The target is an ArnR1-like winged helix-turn-helix domain-containing protein from a Nitrososphaerota archaeon.

Target sequence: MKNRSRTDIIVAILDTAMGGSSKTKIMYDAYVSYAQLKEYLSILIAKGLLEPIEEENLYKTTKKGMKFTRLCHYAGGLIGPLQELRN

Starting minibinder sequence: AGRTIAFIGALKPILRGYQRLHREAVRAGDRRATRETAQMVELTKFALELNYPQLPTELEREAAERGLN

A model of the two together, with the target as the first chain:
Amino acid sequence: MKNRSRTDIIVAILDTAMGGSSKTKIMYDAYVSYAQLKEYLSILIAKGLLEPIEEENLYKTTKKGMKFTRLCHYAGGLIGPLQELRN
Amino acid sequence: AGRTIAFIGALKPILRGYQRLHREAVRAGDRRATRETAQMVELTKFALELNYPQLPTELEREAAERGLN
């Protein structure tokens, strides 16, 4: 099993929850344990990237969360070119 | 190996860019651009925090300057 960065895990959670997802669905689709999910849900809600929809027991990625995933994908796509320029 | 370091290296110029755009937006009185760039600065700092948590705060910034991790 390949280790994922904390950023990779958060992006996977936010991607899964774009349309609203249960904890169970996030666990299986983003490949996170219950312990990992509990920690990341707390952080993501506090930062405003994810919002609970308590009546439905769902979590949904906010517009701010969508911006964060796009930022991370953008930065990840720059690694090669920026590495070359920094040499 | 070194993917996290490379990712941090990509995020730093992105942060500096949004900080510059934010200062320009404030100076120009552009309320929407000010809000939007401030949010991007916040989000970029959070991404750095996930990979290098000592950068986003004054205390953590000072510790990183002194070489503390």

All structures and binding effects here are computed rather than measured, so experiments might tell a different story.

Problem: Ala47, in the binder's second helix, rests against the target's Phe68. Is the A47K variant predicted to bind more tightly or more loosely than the starting design, our first baseline?

Solution: Far more loosely. The lysine reaches the target's Thr7, Phe68 and Cys72, hydrogen bonding to Thr7, but the binder shifts and its first helix loses contacts with the target's Thr7, Asp8 and Ile79. A long, charged side chain probably cannot fit here without displacing the binder.

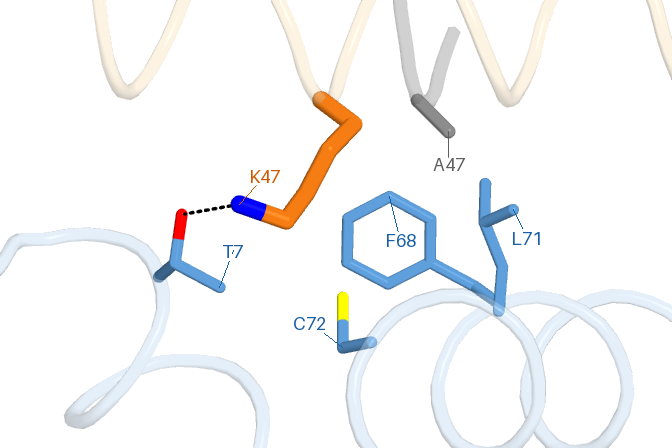
A47K beside the target's Thr7, Phe68, Leu71 and Cys72, with the old side chain gray, the new one orange and target residues blue. Only one of the repeated predictions is pictured each time, with dashes for its possible hydrogen bonds; a bond that most other predictions lack is treated as absent in the text.

Problem: Gly2, at the start of the binder's first helix, has no stable contact with the target. True or false: G2D strengthens predicted binding.

Solution: False; it is essentially unchanged. The aspartate finds no partner either, and the baseline stays.

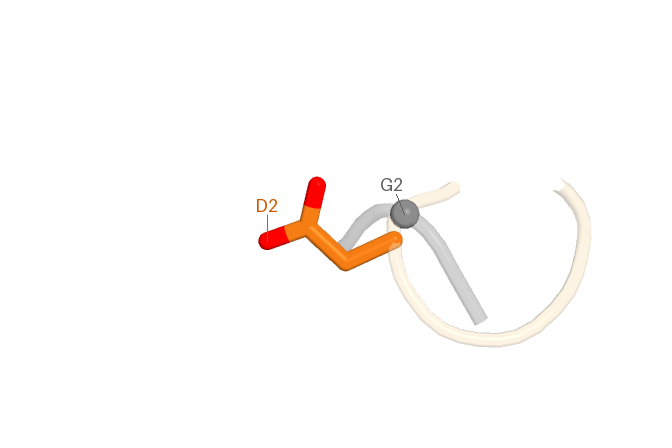
G2D, with no target residue near enough to draw.

Problem: The binder's Gln39, in the second helix, lies against the target's Lys64 and hydrogen bonds to Lys67. Does Q39E sacrifice binding strength?

Solution: No, predicted strength is preserved. Glutamate still touches Lys64 and forms a salt bridge with Lys67, while the binder's Arg3 loses its bridge to the target's Asp8. With no net gain, glutamine stays.

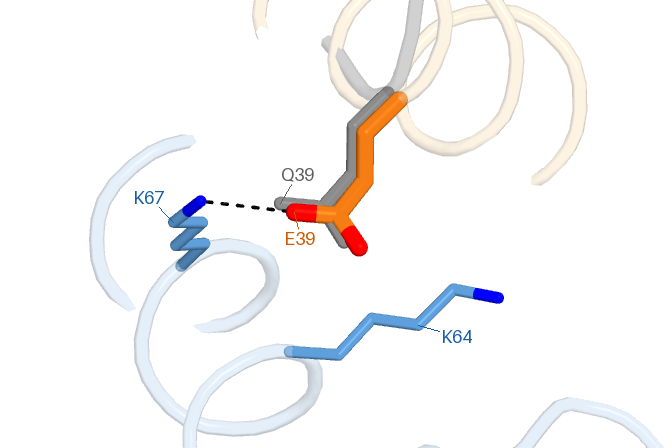
Q39E with the target's Lys64 and Lys67.

Problem: Asn51, in the binder's second helix, hydrogen bonds to the target's Thr7. Is N51Q an improvement or a regression?

Solution: A predicted improvement, and it becomes the baseline. Glutamine makes a hydrogen bond to the same threonine, though the bridge from the binder's Arg3 to the target's Asp8 disappears. The longer side chain may place its amide more comfortably, but the contacts alone don't explain the gain.

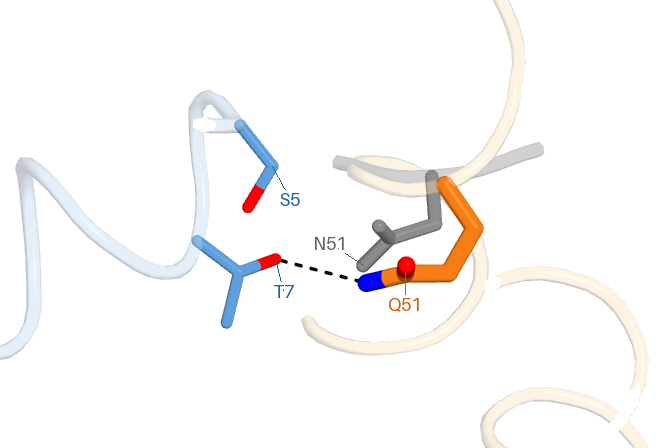
N51Q with the target's Ser5 and Thr7.

Problem: The binder's Phe46, in the second helix, nestles among the target's Ile10, Ile43, Lys47, Leu49 and Phe68. Rate F46P: helps, hurts or neutral?

Solution: It hurts predicted binding badly, leaving no reliable bound arrangement. Proline removes a large ring from a mostly hydrophobic patch and also tends to break helices, so either effect could be responsible.

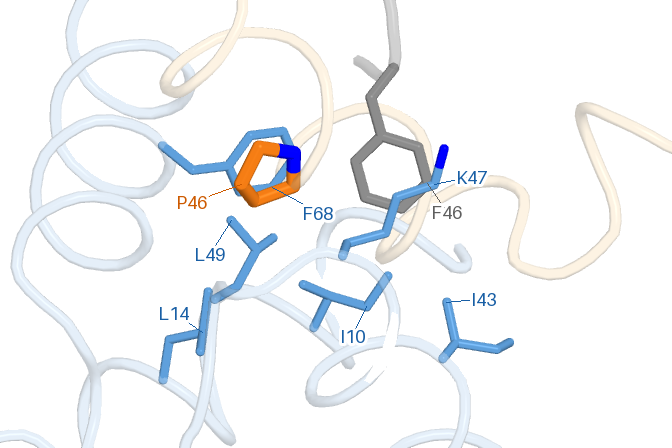
F46P laid onto the earlier pose, near the target's Ile10, Ile43, Lys47, Leu49 and Phe68.

Problem: In the baseline carrying N51Q, the binder's Ala47 still sits against the target's Phe68. Does A47K raise, lower or preserve binding in this setting?

Solution: It lowers predicted binding sharply, and this time the binder cannot be placed with confidence. Both attempts suggest a snug, nonpolar spot with little room for lysine.

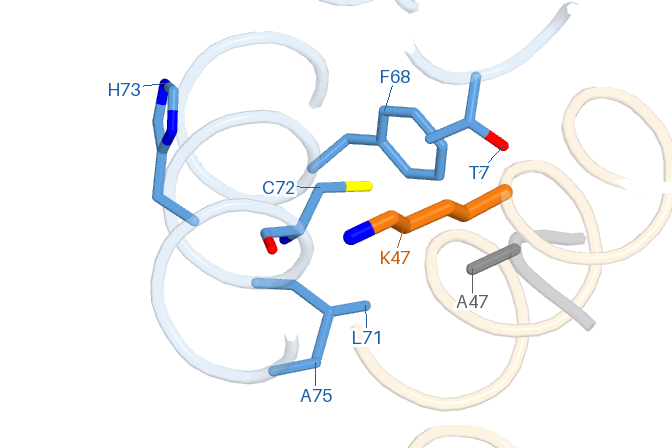
A47K laid onto the earlier pose, near the target's Thr7, Phe68, Leu71 and Cys72.

Problem: The binder's Leu43, in the second helix, lies against the target's Lys64, Lys67 and Phe68. Does the L43R variant bind more tightly or more loosely than the baseline?

Solution: Far more loosely, according to the prediction, which yields no dependable pose. Leucine suits an aromatic ring and the greasy stems of lysines. Arginine probably fits that space poorly, and it brings positive charge to an already positive surface.

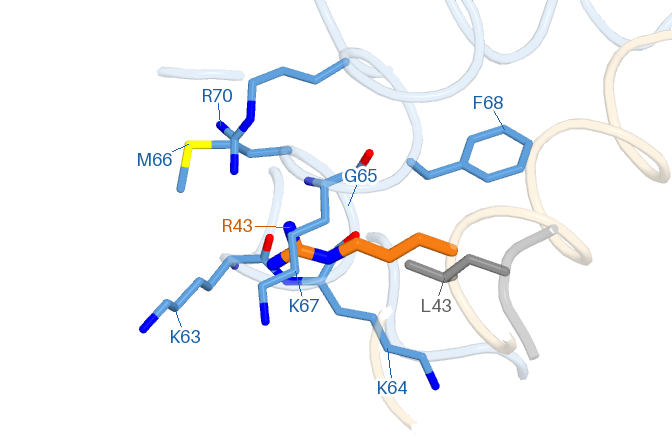
L43R laid onto the earlier pose, near the target's Lys64, Lys67 and Phe68.

Problem: Gln54, farther along the binder's second helix, only grazes the target's Arg6. True or false: Q54E strengthens binding.

Solution: False; predicted binding hardly moves. Despite its opposite charge, glutamate forms no lasting contact with Arg6, although the binder's Leu50 now touches that arginine. Glutamine stays.

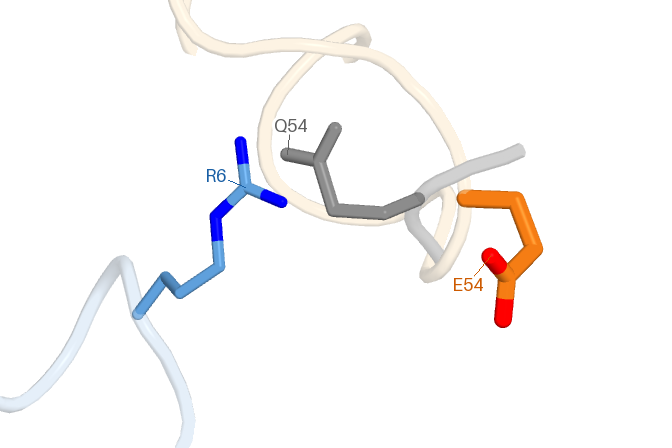
Q54E with the target's Arg6.

Problem: Pro56 sits in the binder's second helix and makes no consistent contact with the target. Does P56A sacrifice binding strength?

Solution: No, predicted strength improves, and P56A joins N51Q in the baseline. Alanine doesn't engage the target either, but the binder's Gln54 now rests on the target's Ser5 and hydrogen bonds to the backbone of Arg6. Meanwhile, the binder's Leu50 loses touch with the target's Phe68. Replacing proline plausibly makes the helix more regular, bringing Gln54 into position.

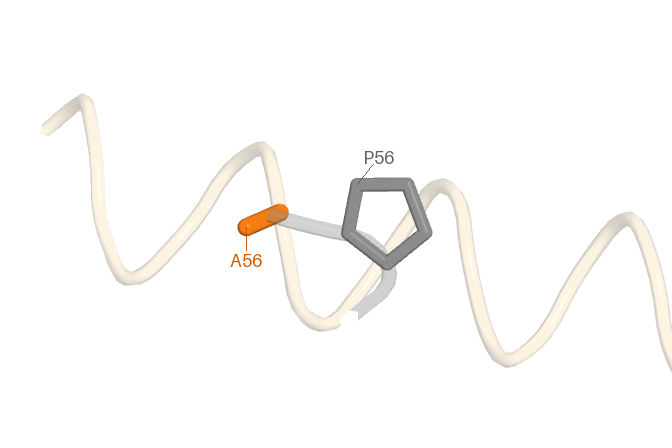
P56A with the old binder laid onto the new pose and no target residue near enough to draw.

Problem: Phe7, in the binder's first helix, covers the target's Thr7, Cys72, Ala75, Gly76 and Ile79. Is F7M an improvement or a regression?

Solution: Neither; it is predicted to perform on par and is not kept. Methionine holds on to Ala75, Gly76 and Ile79 but gives up Thr7 and Cys72, and the binder's Ala10 leaves Ala75. A flexible hydrophobic chain seems to cover enough of this patch.

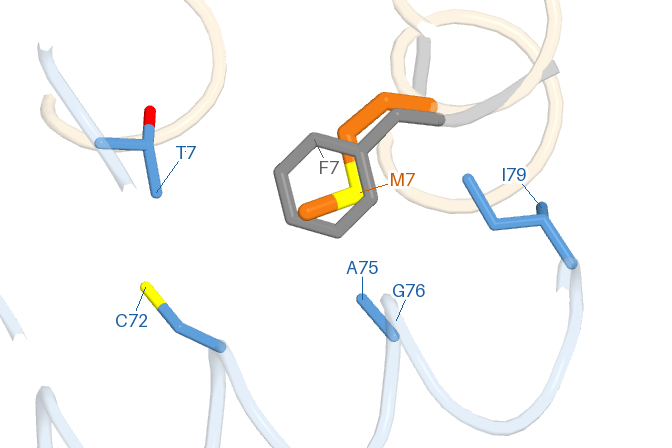
F7M with the target's Thr7, Cys72, Ala75, Gly76 and Ile79.

Problem: The binder's Leu43 remains against the target's Lys64, Lys67 and Phe68. Rate L43F: helps, hurts or neutral?

Solution: It hurts, with a large predicted loss. The ring keeps those neighbors and adds the target's Leu49, but the binder's Phe7, Ala10 and Gln39 lose the target's Cys72, Ala75 and Lys64, respectively. The extra bulk may pry the surfaces apart. Together with L43R, this suggests that size and shape matter here, and that being hydrophobic is not enough.

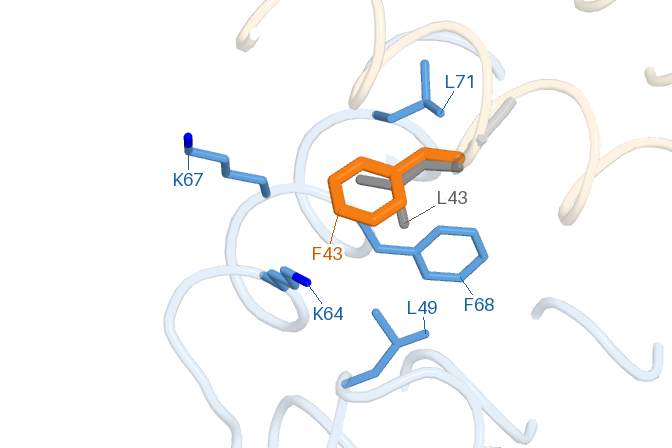
L43F with the target's Leu49, Lys64, Lys67, Phe68 and Leu71.

Problem: Ala10, in the binder's first helix, touches the target's Ala75 and Leu78. Does A10V raise, lower or preserve binding?

Solution: It preserves predicted binding. Valine meets the same residues, while the binder's Phe7 slips off the target's Cys72. There seems to be room for a slightly larger side chain but no reward, so alanine stays.

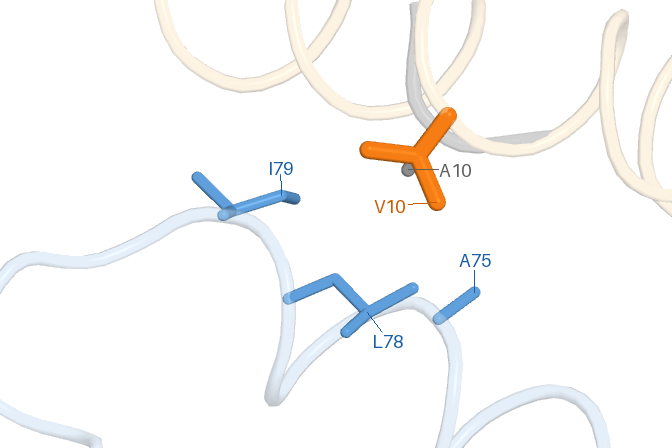
A10V with the target's Ala75, Leu78 and Ile79.

Problem: Pro53, in the binder's second helix, just brushes the target's Arg6. Does the P53E variant bind more tightly or more loosely than the baseline?

Solution: Neither; it is expected to bind about as well and is not adopted. Glutamate forms a salt bridge with Arg6, but the binder's Gln54 loses its hydrogen bond to that residue's backbone. The binder's Phe7 and Phe46 also lose the target's Thr7 and Ile43, respectively. The gain and the losses may simply cancel.

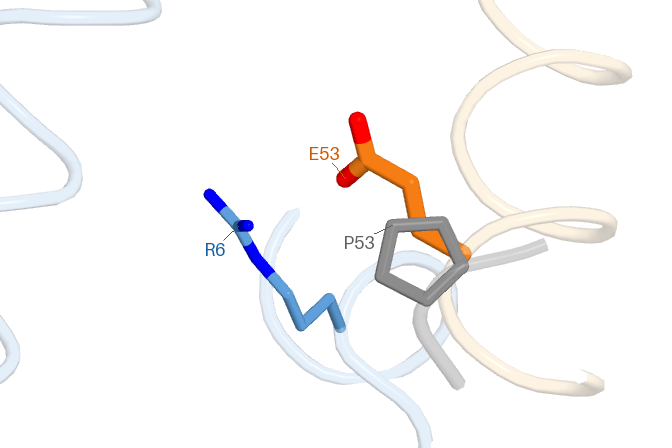
P53E with the target's Arg6.

Problem: Arg3, in the binder's first helix, now makes only glancing contact with the target's Asp8 and Ile79. True or false: R3I strengthens binding.

Solution: False; predicted binding gets much weaker. Isoleucine has no stable partner, and the binder's distant Gln54 loses its hold on the target's Ser5 and Arg6. Arginine's charge may help orient the binder near Asp8 even without a salt bridge, but its faint contacts don't account for so large a drop.

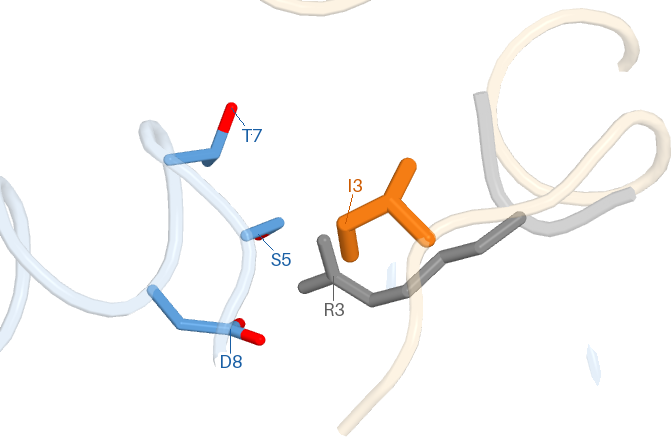
R3I with the old binder laid onto the new pose, near the target's Ser5, Thr7 and Asp8.

Problem: With N51Q and P56A in place, the binder's Gln39 still touches the target's Lys64 and hydrogen bonds to Lys67. Does Q39E sacrifice binding strength here?

Solution: No, predicted strength is again preserved, and the baseline stands. Glutamate keeps the Lys64 contact and bridges to Lys67. The cost of pulling charged groups away from water may leave this pairing worth no more than the hydrogen bond.

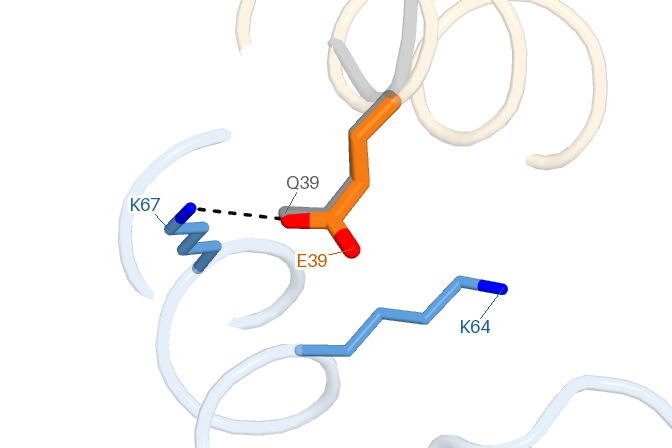
Q39E beside the target's Lys64 and Lys67.

Problem: The binder's Phe7 spreads over the target's Thr7, Cys72, Ala75, Gly76 and Ile79. Is F7Y an improvement or a regression?

Solution: Neither; the prediction puts it level with the baseline. Tyrosine keeps most of the packing and hydrogen bonds to the backbone of Cys72, while the binder's Ala10 loses the target's Ala75. As with methionine, a sizable, mostly nonpolar side chain appears sufficient. Phenylalanine stays.

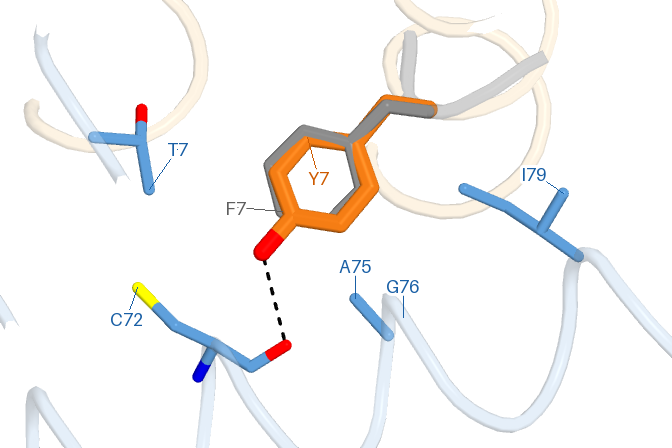
F7Y with the target's Thr7, Cys72, Ala75, Gly76 and Ile79.

Problem: Leu50, in the binder's second helix, leans on the target's Ile10. Rate L50Y: helps, hurts or neutral?

Solution: It hurts predicted binding severely. Tyrosine reaches the target's Arg6 and Ile43 as well as Ile10, but the binder's Gln54 loses its hydrogen bond to the Arg6 backbone. P53E loses that bond with no overall penalty, so the likelier trouble is a bulky ring that fits poorly.

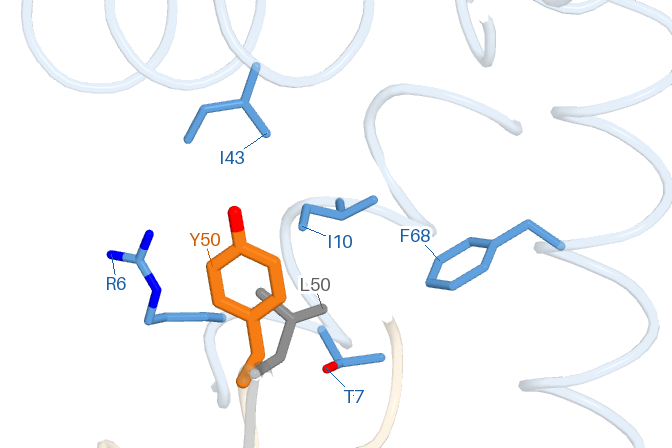
L50Y with the target's Arg6, Thr7, Ile10, Ile43 and Phe68.

Problem: The binder's Gln54 rests on the target's Ser5 and hydrogen bonds to the backbone of Arg6. Does Q54N raise, lower or preserve binding?

Solution: It lowers predicted binding. Asparagine, one carbon shorter, only skims those residues and probably cannot reach the backbone. The earlier neutral result for Q54E fits this reading, since it comes before P56A, when glutamine has no such bond to lose.

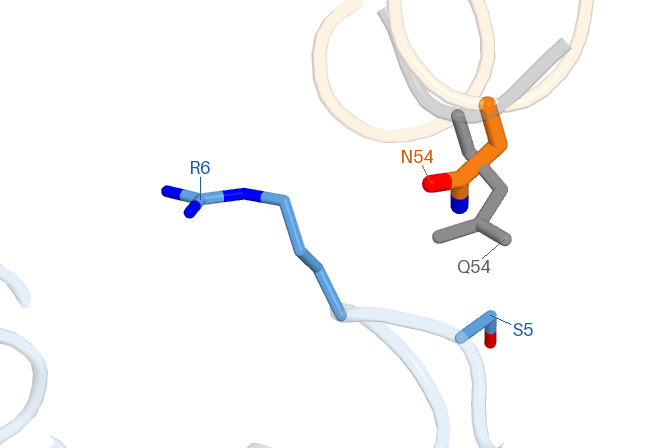
Q54N with the target's Ser5 and Arg6.

Problem: Glu42, in the binder's second helix, forms a salt bridge with the target's Lys64. Does the E42D variant bind more tightly or more loosely than the baseline?

Solution: Neither; predicted binding is about the same, and glutamate stays. Aspartate keeps the bridge, presumably because the flexible lysine can adjust to a shorter partner.

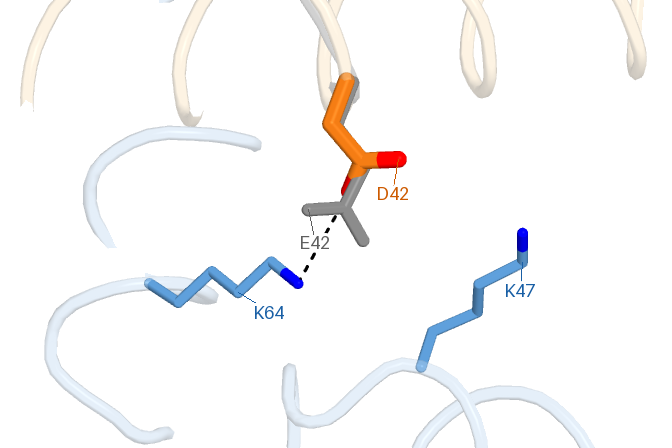
E42D with the target's Lys47 and Lys64.

The best design is N51Q/P56A, which is predicted to bind better than the start, with a confidently modelled interface.

Final sequence: AGRTIAFIGALKPILRGYQRLHREAVRAGDRRATRETAQMVELTKFALELQYPQLATELEREAAERGLN

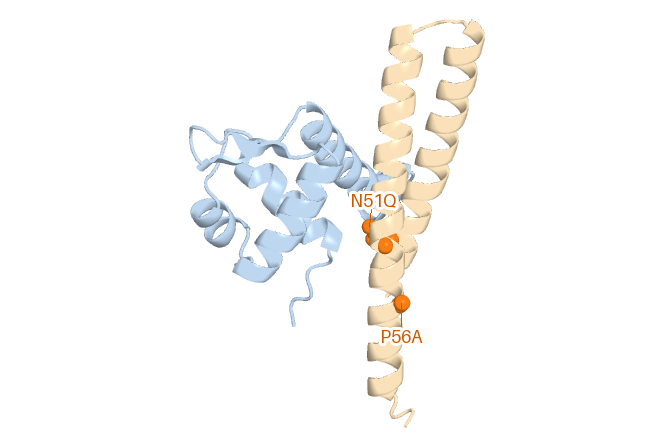
The whole final complex, with the target pale blue, the binder pale orange and the changed side chains as orange spheres.

Against this target, the predictions favor a closely fitted hydrophobic face on the binder's second helix: leucine at 43, phenylalanine at 46, a small alanine at 47 and leucine at 50. Together these cover the surface around the target's Ile10, Leu49 and Phe68. The binder's first helix packs around the target's Ala75, Leu78 and Ile79 and is more forgiving there, accepting phenylalanine, methionine or tyrosine at 7 and alanine or valine at 10.

Around that core, the predictions favor glutamine at binder positions 51 and 54, reaching the target's Thr7 and Arg6 backbone, with alanine rather than proline at 56. Arginine is worth keeping at binder position 3. Facing the target's Lys64 and Lys67, the binder can use glutamine or glutamate at 39 and either acid at 42.

The substitutions they disfavor are long positive side chains at binder positions 43 and 47, aromatic rings at 43 and 50, proline at 46, isoleucine at 3 and a shortened amide at 54. Added salt bridges bring no predicted gain, and a side chain that touches more of the target can still make a poorer fit.